# Mutating a helical minibinder against an SRPBCC domain protein

The target is an SRPBCC domain-containing protein from Actinomycetospora, and the sequence used here may be one domain of it.

Target sequence: MGETSTAAVETTNYENEVRFAASPEAVYDALSTTTGVSGWWMPASGSGAEGGELRLSFPPGPGVMRVEVAEPSSRVVWSVLTCDFMPDWVGTRIHFALRAAEDEGTVLDFRHEGLTRRLDCFDQCRQGWDFYLASLHDHVDSGVGRPGNRHER

The site combines helices and loops. Hydrophobic residues, including F85, M86, C121 and F131, lie between the target's acidic D88 and D120 at one end and its basic R146 and R150 at the other. The binder is a 71-residue minibinder.

Starting binder sequence: MSENMSAEEIIDEIFDIMDEIAKEEGERQLKEAEENGEDTYEVEQAYFELQFRLFQVKKQLKRLVRELEAQ

Folding the sequences together gives this model.
């Protein structure tokens, strides 16, 4: 029996699960360094270390994340401080949770806390995350991601 | 009852049309890539980036309209 109500659907955060052949350490490195993030998402500067500010370059203006958590091989959490490319993201949190898979790979449980259907950008942002989490997979497992805003190079 | 279509409603209609055009072209390009045995990733990325930019511009325009109407 379905238990979802209209209110529950409106408040359900975007979530996704990505499976990697690579180790949790390799996935973590892609999330915790600016070189890593630039390889799958968009040009990044600043710091991906816990307590740092990760700056993301995308038209028409940048986003800045505070790295709230960076636990090696385990978790990364970003809070969105400013986000000119999607102002609706300000105050939301992006969670990357890593666990070892039985066959020495990794499972990422991804959640964008606050990205719900109450935001009119939900469908666009869902499509973007679907695409860029696949890019993260390819960056980690093959070395070749597909980041956006490649003109910044 | 007012028969006025708001500026925001007009903007929504314009972007619905642009979104549909973008969707139709994206589907056509995807089908062509699949038929040619090509990697569809670049087609998907281009489609997503276009739709995302259209959404951003729509929001910017609606914000501008709200500001002008508040004067």
């Amino acid at each position: 029996m379905g238990e979802t109500s209209t209110a529950a659907v409106e408040t359900t955060n975007y979530e996704n699960e990505v499976r990697f052949a690579a180790s949790p350490e390799a996935v973590y490195d892609a999330l915790s360094t600016t070189t890593g993030v630039s390889g799958w998402w968009m040009p990044a500067s600043g710091s991906g270390a816990e307590g740092g500010e990760l700056r993301l370059s995308f038209p028409p203006g940048p986003g800045v994340m505070r790295v709230e958590v960076a636990e090696p091989s385990s978790r990364v959490v970003w809070s969105v401080l400013t986000c000119d490319f999607m102002p609706d993201w300000v105050g939301t949190r992006i969670h990357f949770a890593l666990r070892a898979a039985e066959d020495e790979g990794t499972v990422l449980d991804f959640r964008h806390e606050g990205l719900t259907r109450r935001l009119d950008c939900f469908d666009q942002c869902r499509q973007g995350w679907d695409f860029y989490l696949a890019s993260l997979h390819d960056h980690v497992d093959s070395g070749v991601g597909r980041p956006g805003n490649r003109h910044e190079r | 009852m007012s028969e006025n279509m708001s500026a925001e409603e007009i903007i929504d209609e314009i972007f619905d049309i642009m979104d549909e055009i973008a969707k139709e072209e994206g589907e056509r390009q995807l089908k062509e890539a699949e038929e040619n045995g090509e990697d569809t990733y670049e087609v998907e990325q281009a489609y997503f980036e276009l739709q995302f930019r259209l959404f951003q511009v729509k929001k910017q325009l609606k914000r501008l309209v709200r500001e002008l109407e508040a004067q």

The binder meets the site mainly through its second helix, which presents Y41, Q45, F48, F52, F55, Q56 and K59, with D39 contributing from the preceding loop. All structures and binding outcomes here come from a prediction model, and none has been measured in an assay. Each mutant is built on and compared with the baseline, the best design so far. Mutations always refer to the binder.

## The two ends of the binding face

The first mutant combines Y41E and F48L, and it comes out ahead in the prediction. The binder's Y41 rests against the target's F131 and R146. Glutamate gives up F131 but stays against R146 and forms a salt bridge with it, although this puts a negative charge near the target's D138. At position 48, phenylalanine lies on the target's Q127 and G128, whereas the smaller leucine meets Q127 and F131. Leucine may therefore cover the ring that the tyrosine leaves, though either mutation could account for the gain. Both enter the baseline.

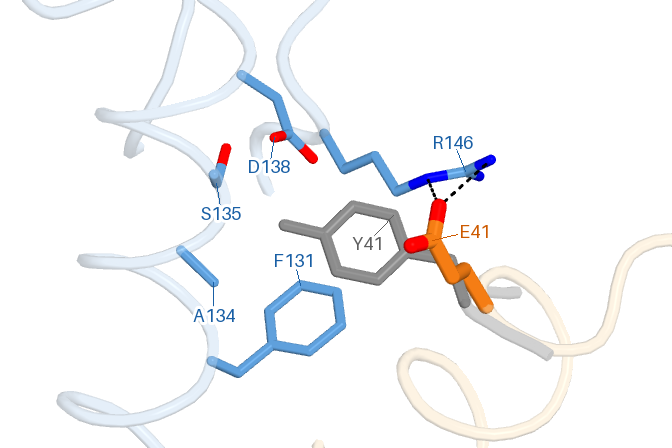
Y41E near the target's F131, D138 and R146, with the old side chain in gray, the new one in orange and target residues in blue. Here and below, any dashes link polar atoms that lie close in one sampled model; the text follows the consensus of the predictions, so the two can differ.

With E49N and K59R, predicted binding is weaker. The binder's K59 pairs with the target's D88 and D120, while arginine here reaches only D88. The binder's E49 grazes the target's Y132, G148 and N149, and asparagine retains just a light touch on Y132. The missing salt bridge or the missing negative charge could be responsible, and the baseline keeps neither mutation.

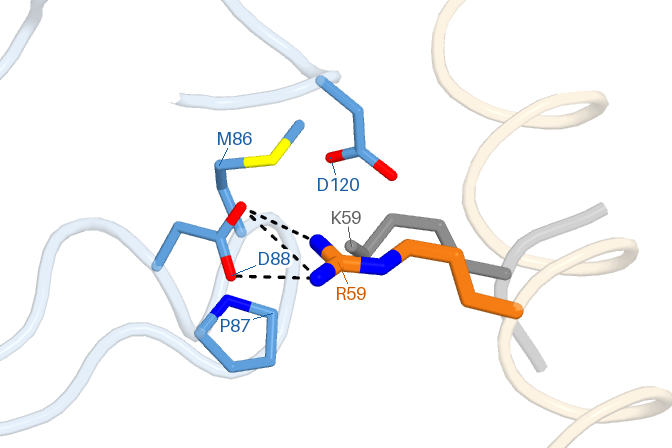
K59R beside the target's M86, P87, D88 and D120.

## The hydrophobic middle and its flanks

E49D, R53F and F55L together are predicted to impair binding severely. The binder's F55 spreads over the target's M86, D120, C121 and Q124, and leucine covers only M86 and C121. Neither D49 nor F53 finds a steady partner, so the faint contacts of the original residues vanish too, including that of R53 with the target's P60. Contact thins at every mutated position, which leaves the main cause open.

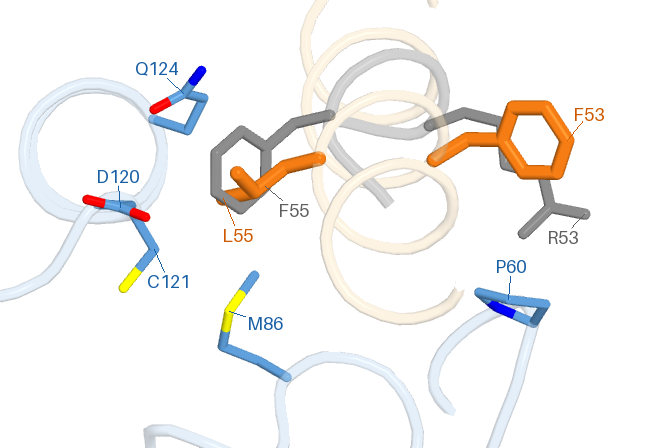
F55L and R53F, with the target's P60, M86, D120, C121 and Q124.

Next come F52Y and F55A, and the mutant falls far behind in the prediction. The model cannot place it on the target with confidence, so there are no new contacts to read. In the baseline, the binder's F52 sits against the target's F58, F85 and M86. Tyrosine would bring a hydroxyl into these oily surroundings, while alanine would remove most of the side chain at position 55. Either could plausibly unsettle the middle of the interface.

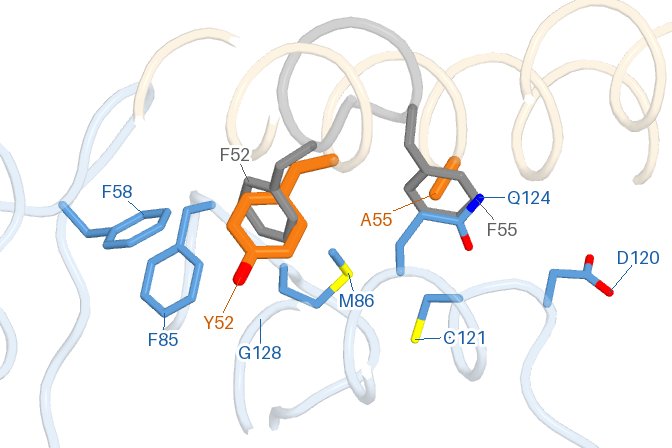
F52Y and F55A among the target's F58, F85, M86, C121 and Q124.

Predicted affinity is much lower for the mutant carrying D39E, Q45I and L48F. The binder's Q45 lies against the target's F131 and hydrogen-bonds to Y132 and to the backbone of R146 and P147. Isoleucine leans on R146 and R150, but its side chain cannot make hydrogen bonds. E39 loses the salt bridge that aspartate makes with the target's R146, and the restored F48 meets G128 and Y132 instead of Q127 and F131. The loss of glutamine's network is a likely cause, though it is not isolated.

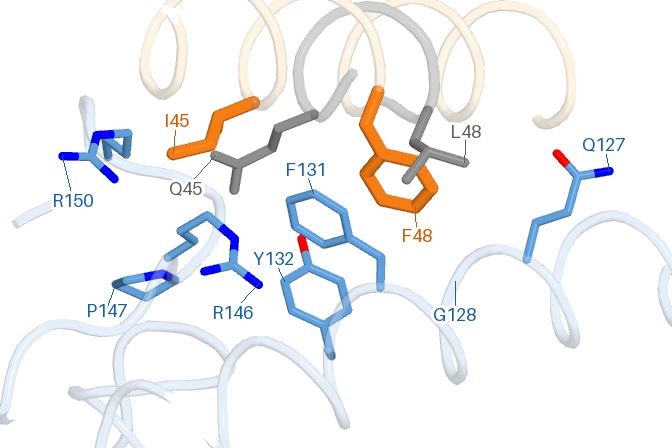
Q45I and L48F, with the target's Q127, G128, F131, Y132, R146, P147 and R150.

The double alanine mutant, E41A with E49A, is predicted to be deleterious. The binder's A41 touches the target's F131 and R146 but cannot form a salt bridge, and A49 has no lasting contact. The binder's Q45 also loses its hydrogen bond to the target's Y132. Removing acidic side chains near an arginine-bearing loop may cost more than is gained by relieving the repulsion from the target's D138.

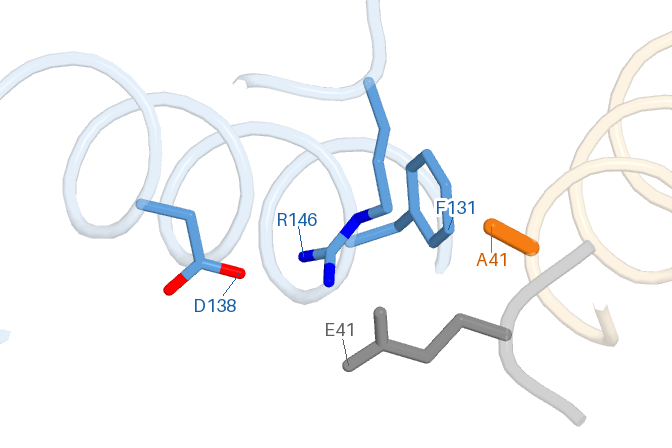
E41A next to the target's F131, D138 and R146.

L48I, F52V and F55M leave predicted binding weaker. The binder's I48 keeps leucine's partners, and M55 still reaches the target's M86, C121 and Q124. The clearest change is at position 52, where valine retains F85 but loses F58 and M86. The binder's K59 also lets go of the target's D120, while Q45 gains a hydrogen bond to R150. All these replacements are hydrophobic, so size and shape probably matter too, and valine may be too short for the space it inherits.

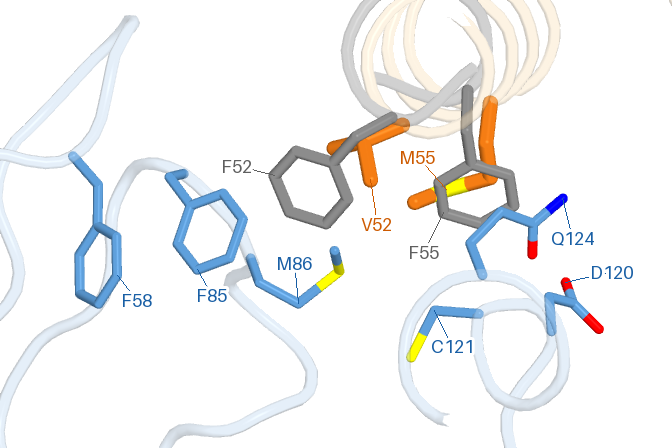
F55M and F52V, with the target's F58, F85, M86, D120, C121 and Q124.

A mutant with Q45K, F52Y and F55Y comes out far behind in the prediction. Again, no reliable bound arrangement emerges. Lysine would replace a neutral hydrogen-bonding group with a positive charge near the target's R146 and R150, and the tyrosines would add polar tips to the hydrophobic middle. F52Y is common to both mutants that the model cannot place, which makes it suspect, but it is never tested alone.

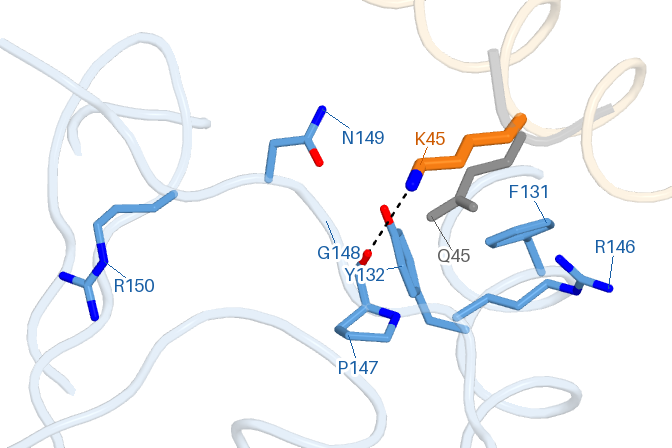
Q45K beside the target's F131, Y132 and the stretch from R146 to R150.

## Toward the target's D88 and D120

Pairing E49D with K59A lowers predicted affinity. Alanine has neither the charge nor the reach to engage the target's D88 and D120, and those salt bridges disappear. The binder's D49 only brushes the target's F58 and Y132. A hydrogen bond gained between the binder's Q45 and the target's R150 apparently does not compensate. The result fits a need for positive charge at position 59, although shortening E49 may contribute.

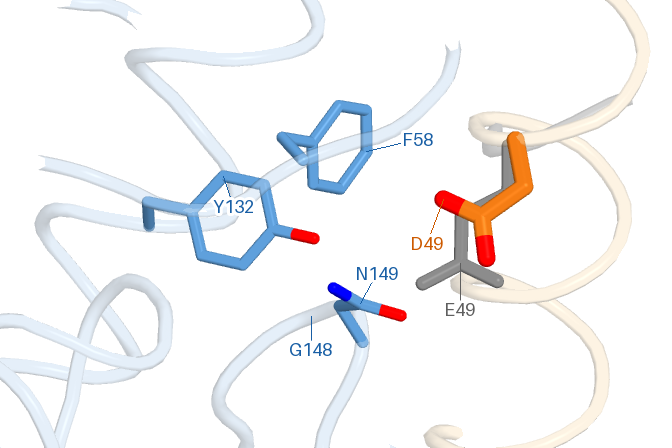
E49D near the target's F58, Y132, G148 and N149.

The combination of L48V, F55L and K59R is predicted to improve binding. This time the binder's R59 pairs with the target's D120 as well as D88, and L55 holds Q124 along with M86 and C121. V48 makes only glancing contact with the target's Q127, G128 and F131. The binder's F52 trades the target's F58 for Q124 and C125, but that shift also occurs in mutants that fall behind, so it cannot explain the gain alone.

F55L and K59R have each appeared in a mutant with weaker predicted binding. Here they occur together, beside V48 and with E49 intact, which suggests that their value depends on their neighbors. All three mutations join the baseline.

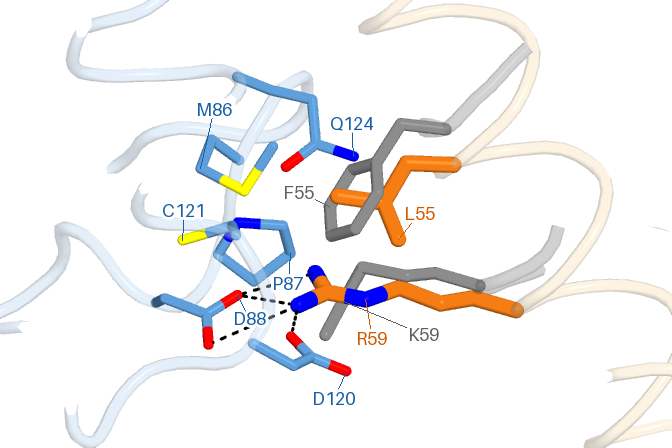
F55L and K59R, with the target's M86, P87, D88, D120, C121 and Q124.

## Around the target's R150

The mutant with E42D, Y47H and E49N comes out behind in the prediction. The binder's D42 preserves glutamate's salt bridge with the target's R150, and H47 skims Q127 as tyrosine does. N49 loses the light contacts of E49. Such small changes explain little, though once more a setback coincides with replacing the glutamate at position 49.

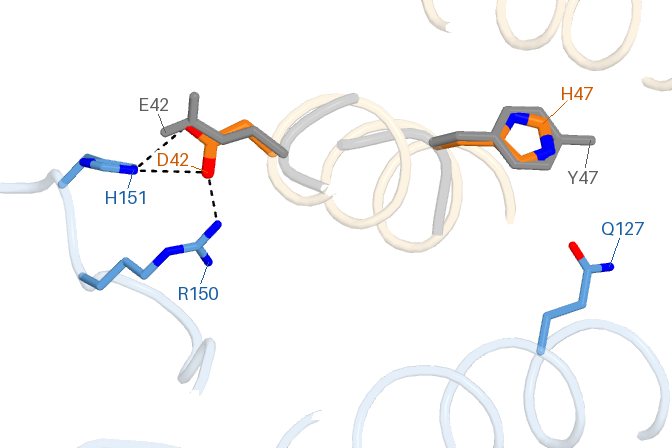
E42D and Y47H, with the target's Q127, R150 and H151.

E44K, R53D and Q56H give stronger predicted binding. The binder's R53 has no steady partner in the baseline, whereas aspartate forms a salt bridge with the target's R150, and the binder's E49 now settles against that arginine too. H56 keeps glutamine's hydrogen bond to the backbone of the target's F85 and adds ring packing against P60 and F85. K44 lies on the target's F131, as glutamate does.

Meanwhile, the binder's E41 loses both its salt bridge with the target's R146 and its unfavorable closeness to D138. The new charge pair and the histidine packing are plausible sources of the gain, but their shares cannot be separated. The baseline takes all three mutations.

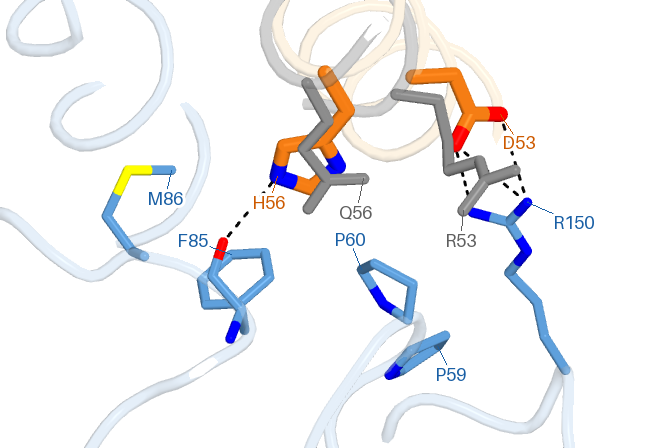
Q56H and R53D, with the target's P59, P60, F85, M86 and R150.

## The rim and the binder's first helix

D39Y with Y47L is predicted to be neutral. The binder's Y39 gives up the salt bridge to the target's R146, and L47 no longer grazes Q127. Elsewhere, the binder's E49 pairs with the target's R153, and Q51 lies against Q124 and hydrogen-bonds to its backbone. These gains may offset the losses, or the lost contacts may matter little. The baseline stands.

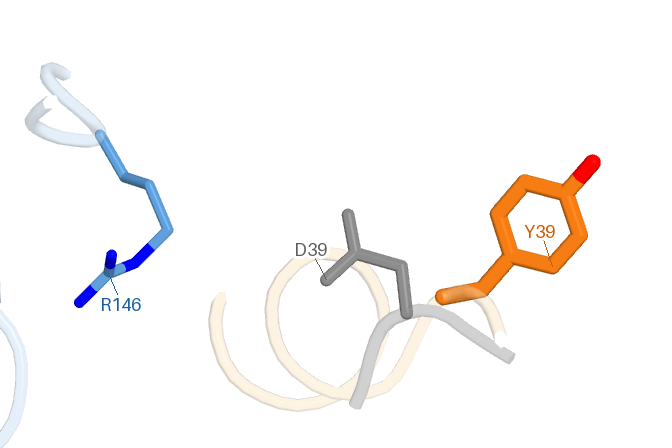
D39Y beside the target's R146.

M1L, S6T and Q51S leave predicted affinity essentially unchanged. Binder positions 1 and 6 make no steady contact with the target before or after mutation, and S51 stays at the fringe of the target's Q124 and Q127, like glutamine. The salt bridge between the binder's E49 and the target's R153 appears again without evident benefit. None of these mutations is kept.

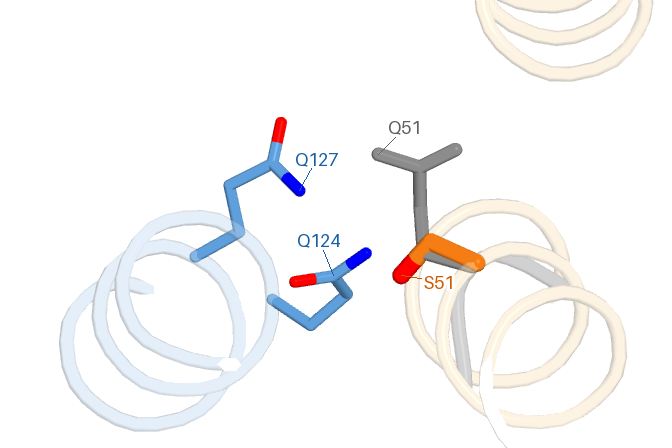
Q51S near the target's Q124 and Q127.

When I10K accompanies Q51S, the prediction is again level with the baseline. Position 10, in the binder's first helix, stays clear of the target with either side chain, and S51 makes the same faint contacts as before. Glutamine seems dispensable at position 51, and the baseline is unchanged.

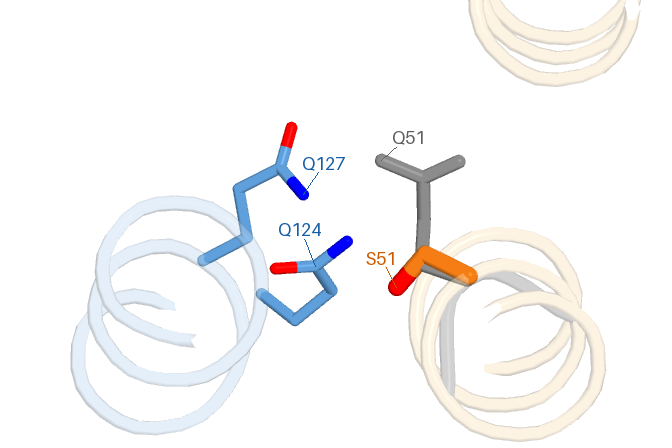
Q51S with the target's Q124 and Q127 alongside.

## Facing the target's loops

E41I, E49T and H56D are predicted to be strongly deleterious. The binder's D56 still touches the target's P60 but loses the packing and backbone hydrogen bond with F85. T49 no longer reaches the target's R150. The binder's Q45 also loses the target's Y132, and L55 loses Q124. I41 adds contact with the target's F131 while keeping R146, yet this appears to be outweighed by losses along the helix.

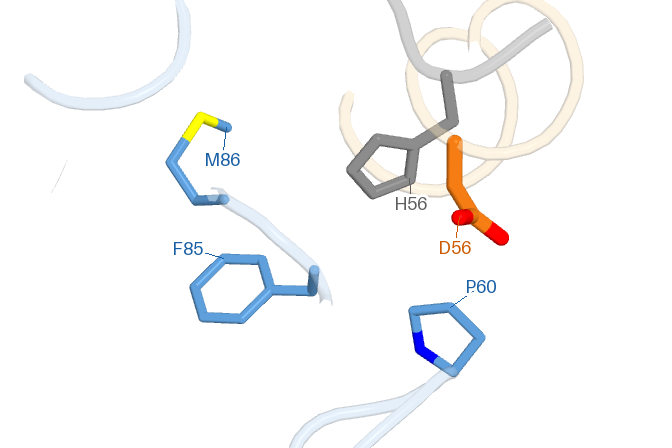
H56D next to the target's P60, F85 and M86.

## The whole complex

The best design is the baseline established by E44K, R53D and Q56H. Relative to the start, it carries Y41E, E44K, F48V, R53D, F55L, Q56H and K59R. Its predicted binding is far stronger, and the model is confident in its interface.

Final binder sequence: MSENMSAEEIIDEIFDIMDEIAKEEGERQLKEAEENGEDTEEVKQAYVELQFDLLHVKRQLKRLVRELEAQ

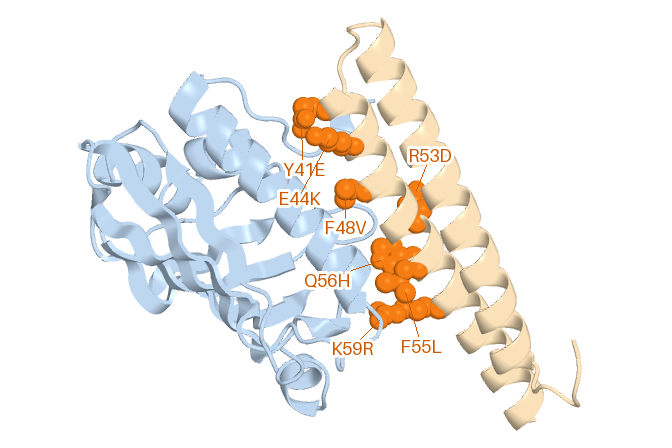
The final complex, with the target in pale blue, the binder in pale orange and side chains that differ from the start as orange spheres.

## What this target wants from a binder

The predictions favor a helix with a hydrophobic middle and charges matched to each end of the site. In the middle, they favor phenylalanine at binder position 52, against the target's F85, M86, Q124 and C125. Beside it belongs a substantial hydrophobic residue at 55, with leucine suiting the company of V48 and R59.

The favored polar anchors are the binder's Q45, bonded to the target's Y132 and the backbone of R146 and P147, and H56, which both packs against the target's F85 and bonds to its backbone. Position 59 calls for a long, positive side chain that reaches the target's D88 and D120. Acidic residues at binder positions 41, 49 and 53 suit the target's R146 and R150. Every mutant that replaces E49 falls behind in the prediction, although each also carries other mutations. Binder positions 1, 6, 10 and 51 appear tolerant.

The predictions argue against tyrosine or valine at 52, alanine at 55 or 59, isoleucine or lysine at 45, and aspartate at 56. Because these were tested only in combinations, each is a caution that may depend on the surrounding residues.